Client: My target is WD repeat-containing protein 55 (WDR55) from Arabidopsis thaliana: MEIDLGANAFGIDFHPSTNLVAAGLIDGHLHLYRYDSDSSLVRERKVRAHKESCRAVRFIDDGQRIVTASADCSILATDVETGAQVAHLENAHEDAVNTLINVTETTIASGDDKGCVKIWDTRQRSCSHEFNAHEDYISGMTFASDSMKLVVTSGDGTLSVCNLRTSKVQSQSEFSEDELLSVVIMKNGRKVICGTQNGTLLLYSWGFFKDCSDRFVDLAPNSVDALLKLDEDRLITGCDNGIISLVGILPNRIIQPIGSHDYPIEDLALSHDKKFLGSTAHDSMLKLWNLEEILEGSNVNSGNASGAAEDSDSDNDGMDLDNDPSKSSKGSKRKTKSKANTLNATNNFFADL

My starting binder is this nanobody: QVQLQESGGGLVQAGGSLRLSCTTSGFTFSRYYFSWFRQAPGEEREFVGAISRSGGSTYYADSVKGRFTISRDNAKNTFYLQMNSLKTEDTAVYYCAAQKRYFLGYPYEYDYWGQGTQVTVSS

Folding the sequences together gives this model.
């Protein structure tokens, strides 16, 4: 399902418990959409949040508020139910604010165009930490809650690890010979995956951040502007050729296409129940992809994937035994593997245009 | 000191061709996305087209699609616009622009601009 936003969106985020999705637009507006499983995307609210582009958006306070960050250097909190401004940090950064992430229930992190990272207490509306490890724009951030460490990527081609307990930059990688654009933590905290400008994924081992331990180079030579963790073994890539792909990590492989835009992907997000993937691109479109149908349908079709299906009439039964991911599935309530782990080897939708 | 310098503008008859160049210095060329804009007298700057850092993807405004081709040569720090089948409506000052963050078509998202080169298409 899809909707024309009327302007390009920078950021997207899903409500943590209901069927709402927020988008931050280049014209400074914040949009809220309500969706259902069948095809309905309805704009529930439009707020003039910022004077310049709204570059990032995040739900906070169990979805009661939305935080937005802007090229106007400000951070704004908006009440979801009323659309009213709750808080406004007019000079939150000295430069355009590119990124936001949730850190804890009461803290968020923001990163700007010049490499500054700030940590904010959402209740006190104050900055508790500032990190200046980078010499170029902050491109991505992800948080390791068990160790209270923020992993930051930058256009300066480095990754840094900021320790929130000590308020210090604990480590910083060497220059990776390319810009780092996106970041996720996978493999139960053991690996950090970065998307790069040339289309390579860099794999860092946790605690060994000086240089990457592996490279995945089989993606098209297009920047990987968005990464999204699906589970501990699979991630979703969004590239500047408009292609959205499901990718396996260790073993490294392209599993299948998910969808596309005709223009560069800007951001990706998962719905609270992981049934939908939301994507934004430079086509003014918000698209919601039904992941359950896409992944389930592909598993049925891929029951005869090379080396996996010896005959066609056993694809449902045989694949269950080979692909029992019950311990690796996100659904602790699911006793059977999702059957979505096995993909066909003929996915050619990744052709470079 | 960053510089973007357009060249190749001039007078051409309708149906003709022209090639613009944008030569850059003072930054790492391969780290930037490049776009062409144009501005007719009394109008706002209009997006013409863009090219990715690698050169693998190009994007064009509907008004020029199929007639204009964008390319880049990272070894020469140069960015090109080949204009074919020119129309009188293509008469404008043409600007090259550079940005670190890839966001098409919004002039205030661009970090650096050239001085512009005049293209005049006569009937």
């Amino acid at each position: 399902m899809e909707i024309d936003l009327g302007a390009n969106a920078f950021g997207i985020d899903f409500h943590p418990s209901t069927n709402l999705v927020a988008a931050g637009l280049i014209d400074g507006h914040l949009h809220l959409y309500r969706y259902d499983s069948d095809s309905s995307l309805v704009r529930e609210r439009k707020v003039r949040a910022h004077k310049e582009s709204c570059r990032a958006v995040r739900f906070i306070d169990d979805g009661q508020r939305i935080v937005t960050a802007s090229a106007d250097c400000s951070i704004l909190a908006t009440d979801v139910e009323t659309g009213a401004q709750v808080a406004h940090l007019e000079n939150a950064h000295e430069d355009a604010v590119n990124t936001l992430i949730n850190v804890t229930e009461t803290t968020i992190a923001s990163g700007d165009d010049k490499g500054c990272v700030k940590i904010w207490d959402t209740r006190q509306r104050s900055c508790s930490h500032e990190f200046n490890a980078h010499e170029d724009y902050i491109s991505g951030m992800t948080f390791a809650s068990d160790s209270m460490k923020l992993v930051v990527t930058s256009g300066d081609g480095t990754l840094s690890v900021c320790n929130l307990r000590t308020s210090k930059v604990q480590s910083q990688s060497e220059f990776s010979e390319d810009e780092l654009l996106s970041v996720v933590i996978m493999k139960n905290g053991r690996k950090v995956i970065c998307g790069t400008q040339n289309g390579t994924l860099l794999l860092y081992s946790w605690g060994f951040f000086k240089d990457c331990s592996d490279r995945f180079v089989d993606l098209a030579p297009n920047s990987v502007d968005a990464l999204l963790k699906l589970d501990e073994d699979r991630l979703i890539t969004g590239c500047d050729n408009g292609i959205i792909s499901l990718v396996g990590i260790l073993p490294n492989r392209i599993i299948q296409p998910i969808g596309s835009h005709d223009y560069p992907i800007e951001d990706l997000a998962l719905s609270h129940d992981k049934k939908f993937l939301g994507s934004t691109a430079h086509d003014s479109m918000l698209k919601l992809w039904n992941l359950e149908e896409i992944l389930e349908g592909s598993n049925v079709n891929s029951g005869n994937a090379s080396g996996a299906a010896e005959d066609s009439d056993s694809d449902n039964d045989g694949m269950d035994l080979d692909n029992d991911p019950s311990k690796s599935s996100k659904g602790s309530k699911r006793k059977t593997k999702s059957k979505a782990n096995t993909l066909n080897a003929t996915n050619n939708f990744f052709a470079d245009l | 000191q960053v510089q973007l310098q357009e060249s190749g503008g001039g007078l051409v008859q309708a149906g003709g061709s022209l090639r613009l160049s944008c030569t850059t210095s003072g930054f790492t060329f391969s780290r930037y996305y490049f776009s062409w804009f144009r501005q007719a007298p009394g109008e706002e700057r209009e997006f013409v087209g863009a090219i990715s850092r690698s050169g693998g993807s190009t994007y064009y405004a509907d008004s020029v699609k199929g007639r204009f081709t964008i390319s880049r040569d990272n070894a020469k720090n140069t960015f090109y616009l080949q204009m074919n089948s020119l129309k009188t409506e293509d008469t404008a000052v043409y600007y090259c622009a550079a940005q670190k963050r890839y966001f098409l078509g919004y002039p205030y998202e661009y970090d650096y601009w050239g001085q512009g080169t005049q293209v005049t298409v006569s009937s």

How does it sit on the target?

Consultant: It has no reliably predicted placement. All structures and binding effects here are computed, not measured. Residues are numbered sequentially along each chain, not by an antibody scheme.

Client: The first trial is Leu104→Ser, in the binder's CDR3 loop. What happens?

Consultant: Leu104 has no contacts we can trust. With serine, predicted binding is unchanged and just as poor, and the nanobody still finds no definite position. Leucine stays.

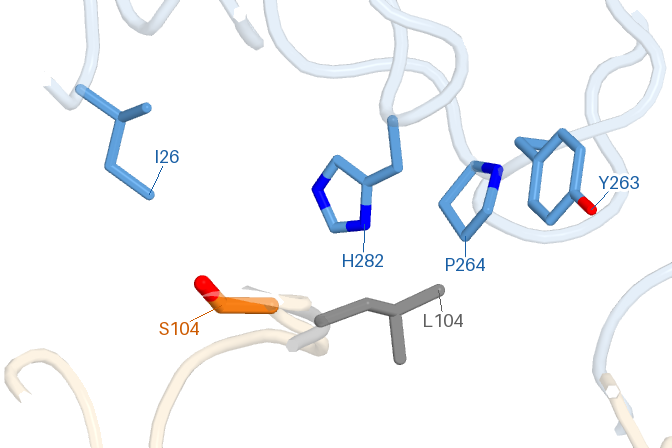
Close-up of Leu104→Ser, with the old side chain in gray, the new one in orange, and target Ile26, Tyr263, Pro264 and His282 in blue. Dashes in these pictures mark polar contacts in a single prediction; the description keeps to bonds found in a majority of the models.

Client: What about Leu104→Ile?

Consultant: Starting from the same unplaced leucine, this design is predicted to bind far better and becomes the best design so far. A clear pose appears, with Ile104 resting against target Tyr263 and His282 and its backbone hydrogen-bonding to His282. Isoleucine is as large as leucine but branches closer to the backbone, which may suit those rings or steady the loop.

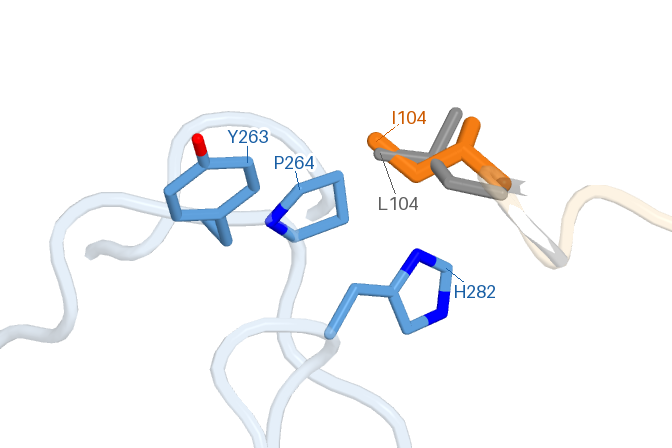
Close-up of Leu104→Ile with target Tyr263, Pro264 and His282.

Client: How does Ala14→Pro + Lys100→Arg do on top of that?

Consultant: Ala14, in the framework, makes no lasting contact, while Lys100 in CDR3 lies against target Asp136 and forms a salt bridge with it. Predicted binding is essentially unchanged, so neither edit is kept. Pro14 stays out of the interface, and Arg100 bridges to target Asp136 and Glu179. Losses elsewhere, including binder Arg101's hydrogen bond to target Asn98, may offset that gain.

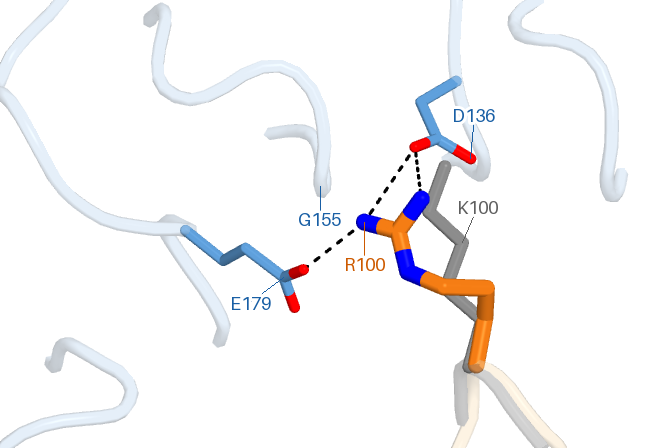
Close-up of Lys100→Arg with target Asp136, Gly155 and Glu179.

Client: And Ile104→Thr?

Consultant: Ile104 sits against target Tyr263 and His282. With threonine, predicted binding is reduced and the pose becomes uncertain again, so isoleucine stays. Threonine branches the same way but is smaller and polar. Taken with leucine and serine, this suggests that the position needs both nonpolar bulk and isoleucine's shape.

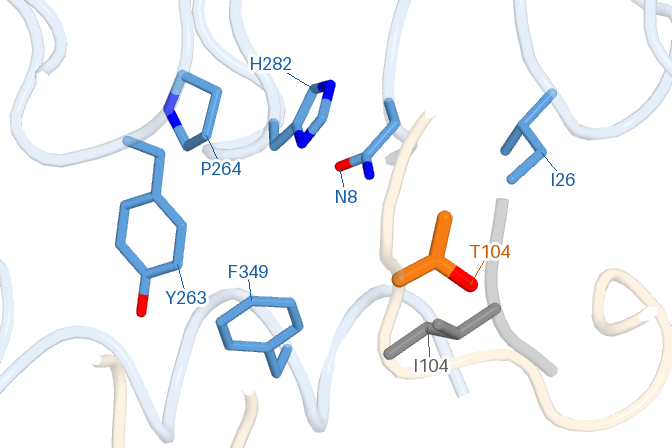
Close-up of Ile104→Thr with target residues including Ile26, Tyr263, Pro264 and His282.

Client: What comes of Asp62→Val + Lys100→Arg?

Consultant: Framework Asp62 has no stable partner on the target, and Lys100 pairs with target Asp136. The modelled interaction is about as strong as before, and the edits are set aside. Val62 finds no partner either. Arg100 again reaches target Asp136 and Glu179 while binder Arg101 lets go of target Asn98, possibly an even trade.

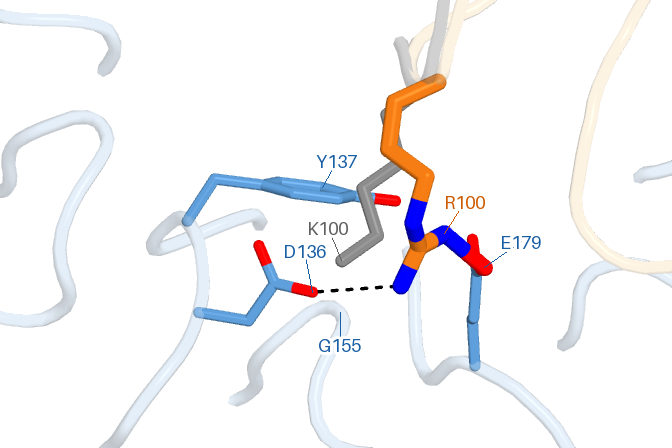
Close-up of Lys100→Arg with target Asp136, Tyr137, Gly155 and Glu179.

Client: Glu43→Lys reverses a framework charge. What does that do?

Consultant: Glu43 makes no persistent contact with the target. The edit is predicted to be harmless, without helping, and is not carried forward. Lys43 is also unengaged, although the pose shifts: binder Arg31 gains a salt bridge to target Asp136, and binder Tyr102 leaves target Asp240 and Pro264. The contacts don't explain that movement.

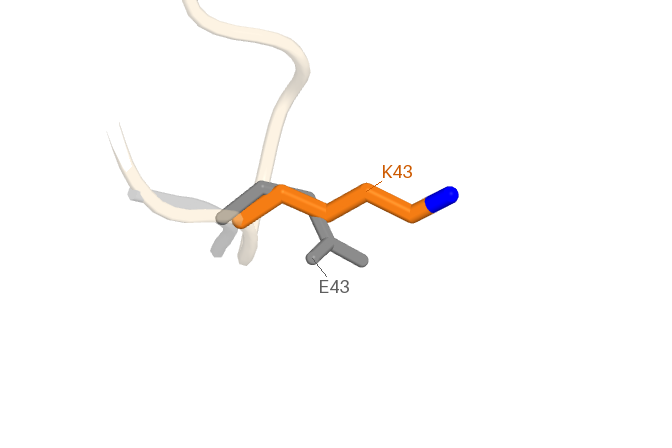
Close-up of Glu43→Lys, with the old binder laid onto the new pose and no target residue near enough to draw.

Client: How about Ser57→Asn, in CDR2?

Consultant: Ser57 hydrogen-bonds to target Asn222. Predicted binding is slightly improved, making this the best design so far. Asn57 keeps that bond and also touches target Asn241, so its longer polar side chain may account for the small gain. Binder Arg101 meanwhile loses contact with target Asn98.

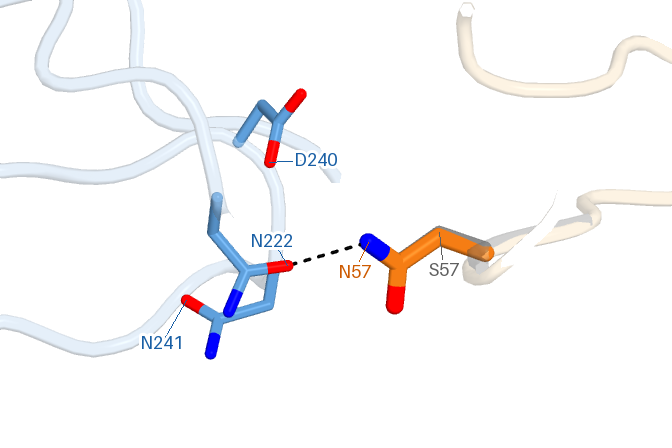
Close-up of Ser57→Asn with target Asn222, Asp240 and Asn241.

Client: What does Glu109→Leu do in CDR3?

Consultant: Glu109 lies against target Phe10 and Ile26 and forms a salt bridge with target Arg55. Expected affinity stays about level, so glutamate remains. Leu109 retains only the Ile26 contact. The salt bridge may contribute little, or new hydrogen bonds elsewhere, such as those from binder Tyr33 to target Ser223 and Asp240, may compensate.

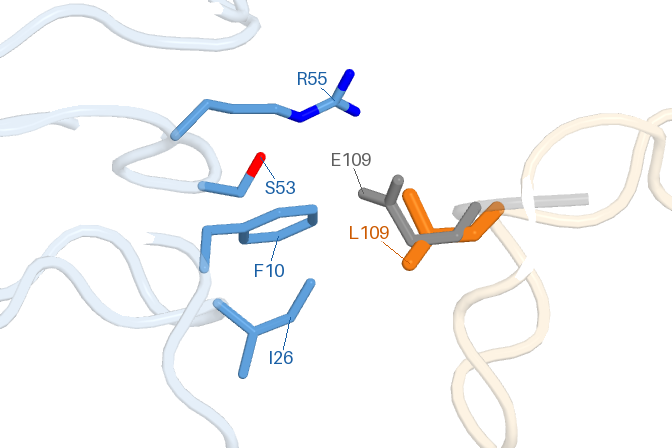
Close-up of Glu109→Leu with target Phe10, Ile26, Ser53 and Arg55.

Client: And Tyr33→Trp, in CDR1?

Consultant: Tyr33 leans on target Gln197 and hydrogen-bonds to it. The modelled interaction gets slightly weaker, and the edit is not kept. Trp33 meets target Pro264 instead, while binder Arg53 trades target Asp178 and Gln197 for Ser223 and Asp240. In this setting, the larger ring's packing may not quite repay the polar contacts lost.

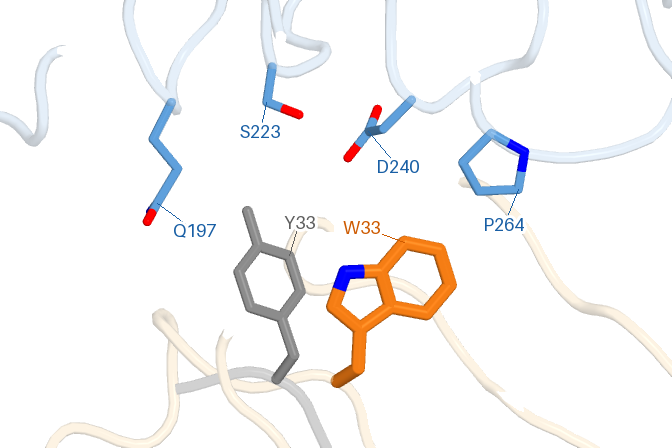
Close-up of Tyr33→Trp with target Gln197, Ser223, Asp240 and Pro264.

Client: What about Val48→Ile + Lys87→Arg + Lys100→Arg?

Consultant: Framework Val48 and Lys87 have no regular target contacts, and Lys100 has its salt bridge to target Asp136. Predicted binding is about the same, so none is adopted. The new framework residues stay uninvolved, and Arg100 pairs with target Asp136 and Glu179. The pose moves, bringing binder Arg31 to those same acids but parting binder Arg53 from target Asp178 and Gln197, so gains and losses plausibly cancel.

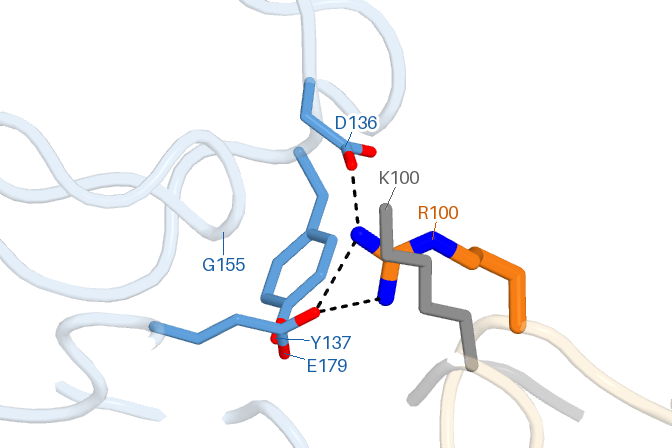
Close-up of Lys100→Arg with target Asp136, Tyr137, Gly155 and Glu179.

Client: How does Ala14→Pro fare alone?

Consultant: Ala14 has no consistent contact with the target. The edit is predicted to be neutral, and alanine stays. Pro14 has no partner either, yet binder Lys100 loses its bridge to target Asp136 and binder Tyr33 gains hydrogen bonds. Such distant changes may simply reflect variation between predicted structures.

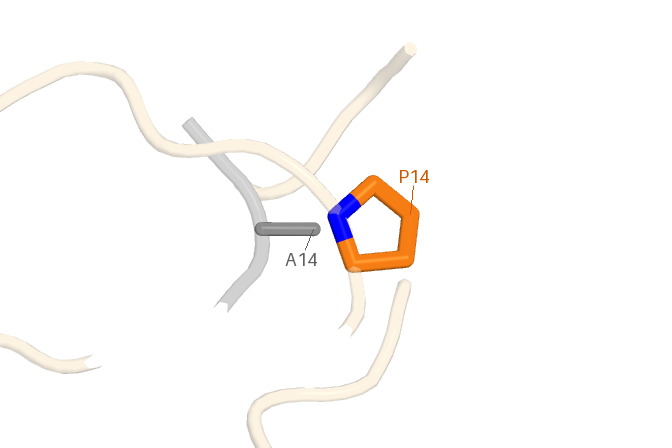
Close-up of Ala14→Pro, with no target residue near enough to draw.

Client: What happens with Tyr33→Trp + Asn57→Ser + Lys100→Arg + Glu109→Tyr?

Consultant: Beforehand, Tyr33 contacts target Gln197, Asn57 meets target Asn222 and Asn241, Lys100 pairs with target Asp136, and Glu109 touches target Phe10, Ile26 and Arg55. The combination is expected to enhance affinity greatly and becomes the best design so far.

Trp33 now lies against target Asp240 and Pro264, and the restored Ser57 keeps the asparagine's partners. Arg100 bridges target Asp136 and Glu179 and hydrogen-bonds to the backbone of target Gly155, while Tyr109 rests on target Ile26. Binder Ser30 and Arg31 also gain hydrogen bonds, to target Gln197 and the Glu177 backbone respectively.

No single edit can take the credit. In the earlier predictions, Trp33 alone is slightly harmful and designs with Arg100 are neutral, while Tyr109 has no separate trial. The edits may work by supporting one another.

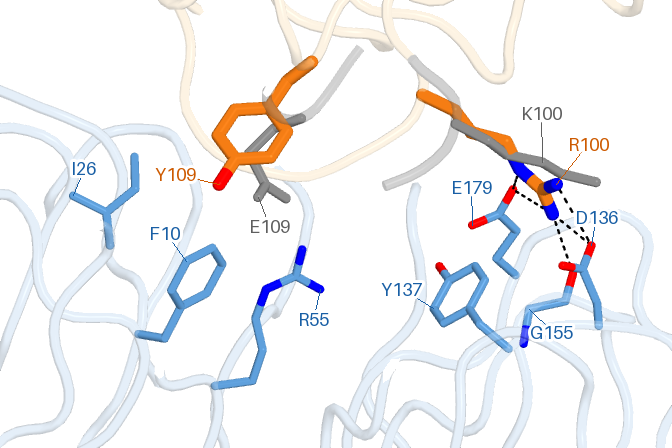
Close-up of Lys100→Arg + Glu109→Tyr with target Phe10, Ile26, Arg55, Asp136, Tyr137, Gly155 and Glu179.

Client: From there, what does Arg100→Tyr do?

Consultant: Arg100 holds target Asp136, Glu179 and the Gly155 backbone. The tyrosine version is predicted to bind worse, so arginine stays. Tyr100 hydrogen-bonds to both acids and sits against target Tyr137 and Glu179, but the salt bridges and the Gly155 bond are gone. This acidic patch probably prefers a positive charge to a neutral hydrogen-bond donor.

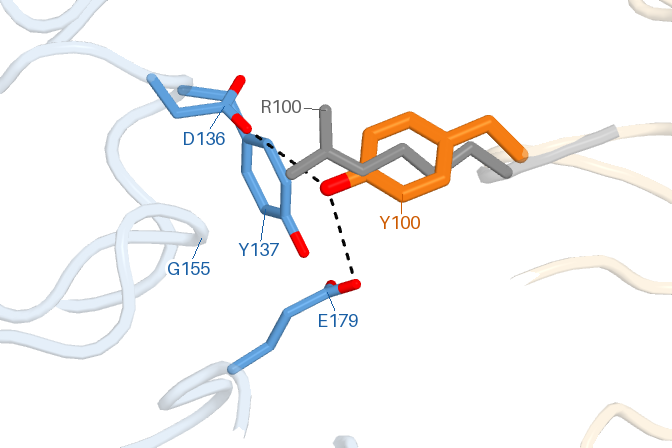
Close-up of Arg100→Tyr with target Asp136, Tyr137, Gly155 and Glu179.

Client: And Phe103→Gln, in CDR3?

Consultant: Phe103 nestles among target Asn8, Phe10, Ile26, Glu266 and His282. The edit is expected to reduce affinity, and phenylalanine is retained. Gln103 still touches target Asn8, Phe10 and His282, and adds hydrogen bonds to Asn8 and the Ala9 backbone, but loses Ile26 and Glu266. Those polar bonds apparently cannot replace a broad ring filling a partly nonpolar site.

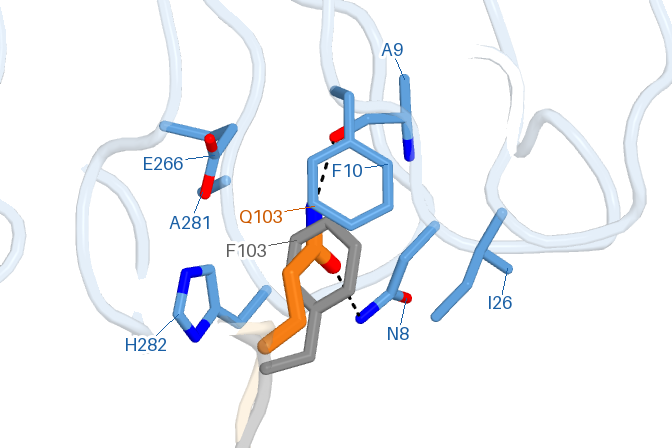
Close-up of Phe103→Gln with target Asn8, Ala9, Phe10, Ile26, Glu266, Ala281 and His282.

Client: Which design is best overall?

Consultant: The one that differs from the start by Tyr33→Trp + Lys100→Arg + Leu104→Ile + Glu109→Tyr. It has a confidently modelled interface and is predicted to bind far better than the starting nanobody. Its sequence is: QVQLQESGGGLVQAGGSLRLSCTTSGFTFSRYWFSWFRQAPGEEREFVGAISRSGGSTYYADSVKGRFTISRDNAKNTFYLQMNSLKTEDTAVYYCAAQRRYFIGYPYYYDYWGQGTQVTVSS

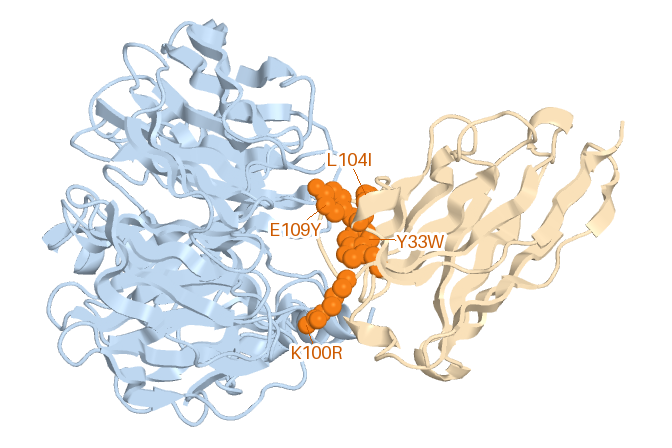
The whole final complex, with the target in pale blue, the binder in pale orange, and side chains that differ from the start as orange spheres.

Client: So what does this target want from a binder?

Consultant: The predictions favor a CDR3 that combines well-shaped nonpolar side chains with positive charge. The clearest evidence is for isoleucine at binder position 104, by target Tyr263 and His282; an aromatic ring at 103, against target Phe10 and Ile26; and a positive residue at 100, here arginine, facing target Asp136 and Glu179. Binder Trp33 and Tyr109 are favored as part of a combination, and position 57 accepts a small polar residue that bonds to target Asn222.

Other binder residues contribute modelled contacts but are untested by edits. These include Arg53 and Arg101, paired with target Asp225 and Asp113 respectively, and the rings of binder Tyr59, Tyr102 and Tyr106.

The predictions argue against leucine or small polar residues at 104, glutamine in place of the ring at 103, and tyrosine in place of the charge at 100. They show no benefit from the framework edits tried away from the interface.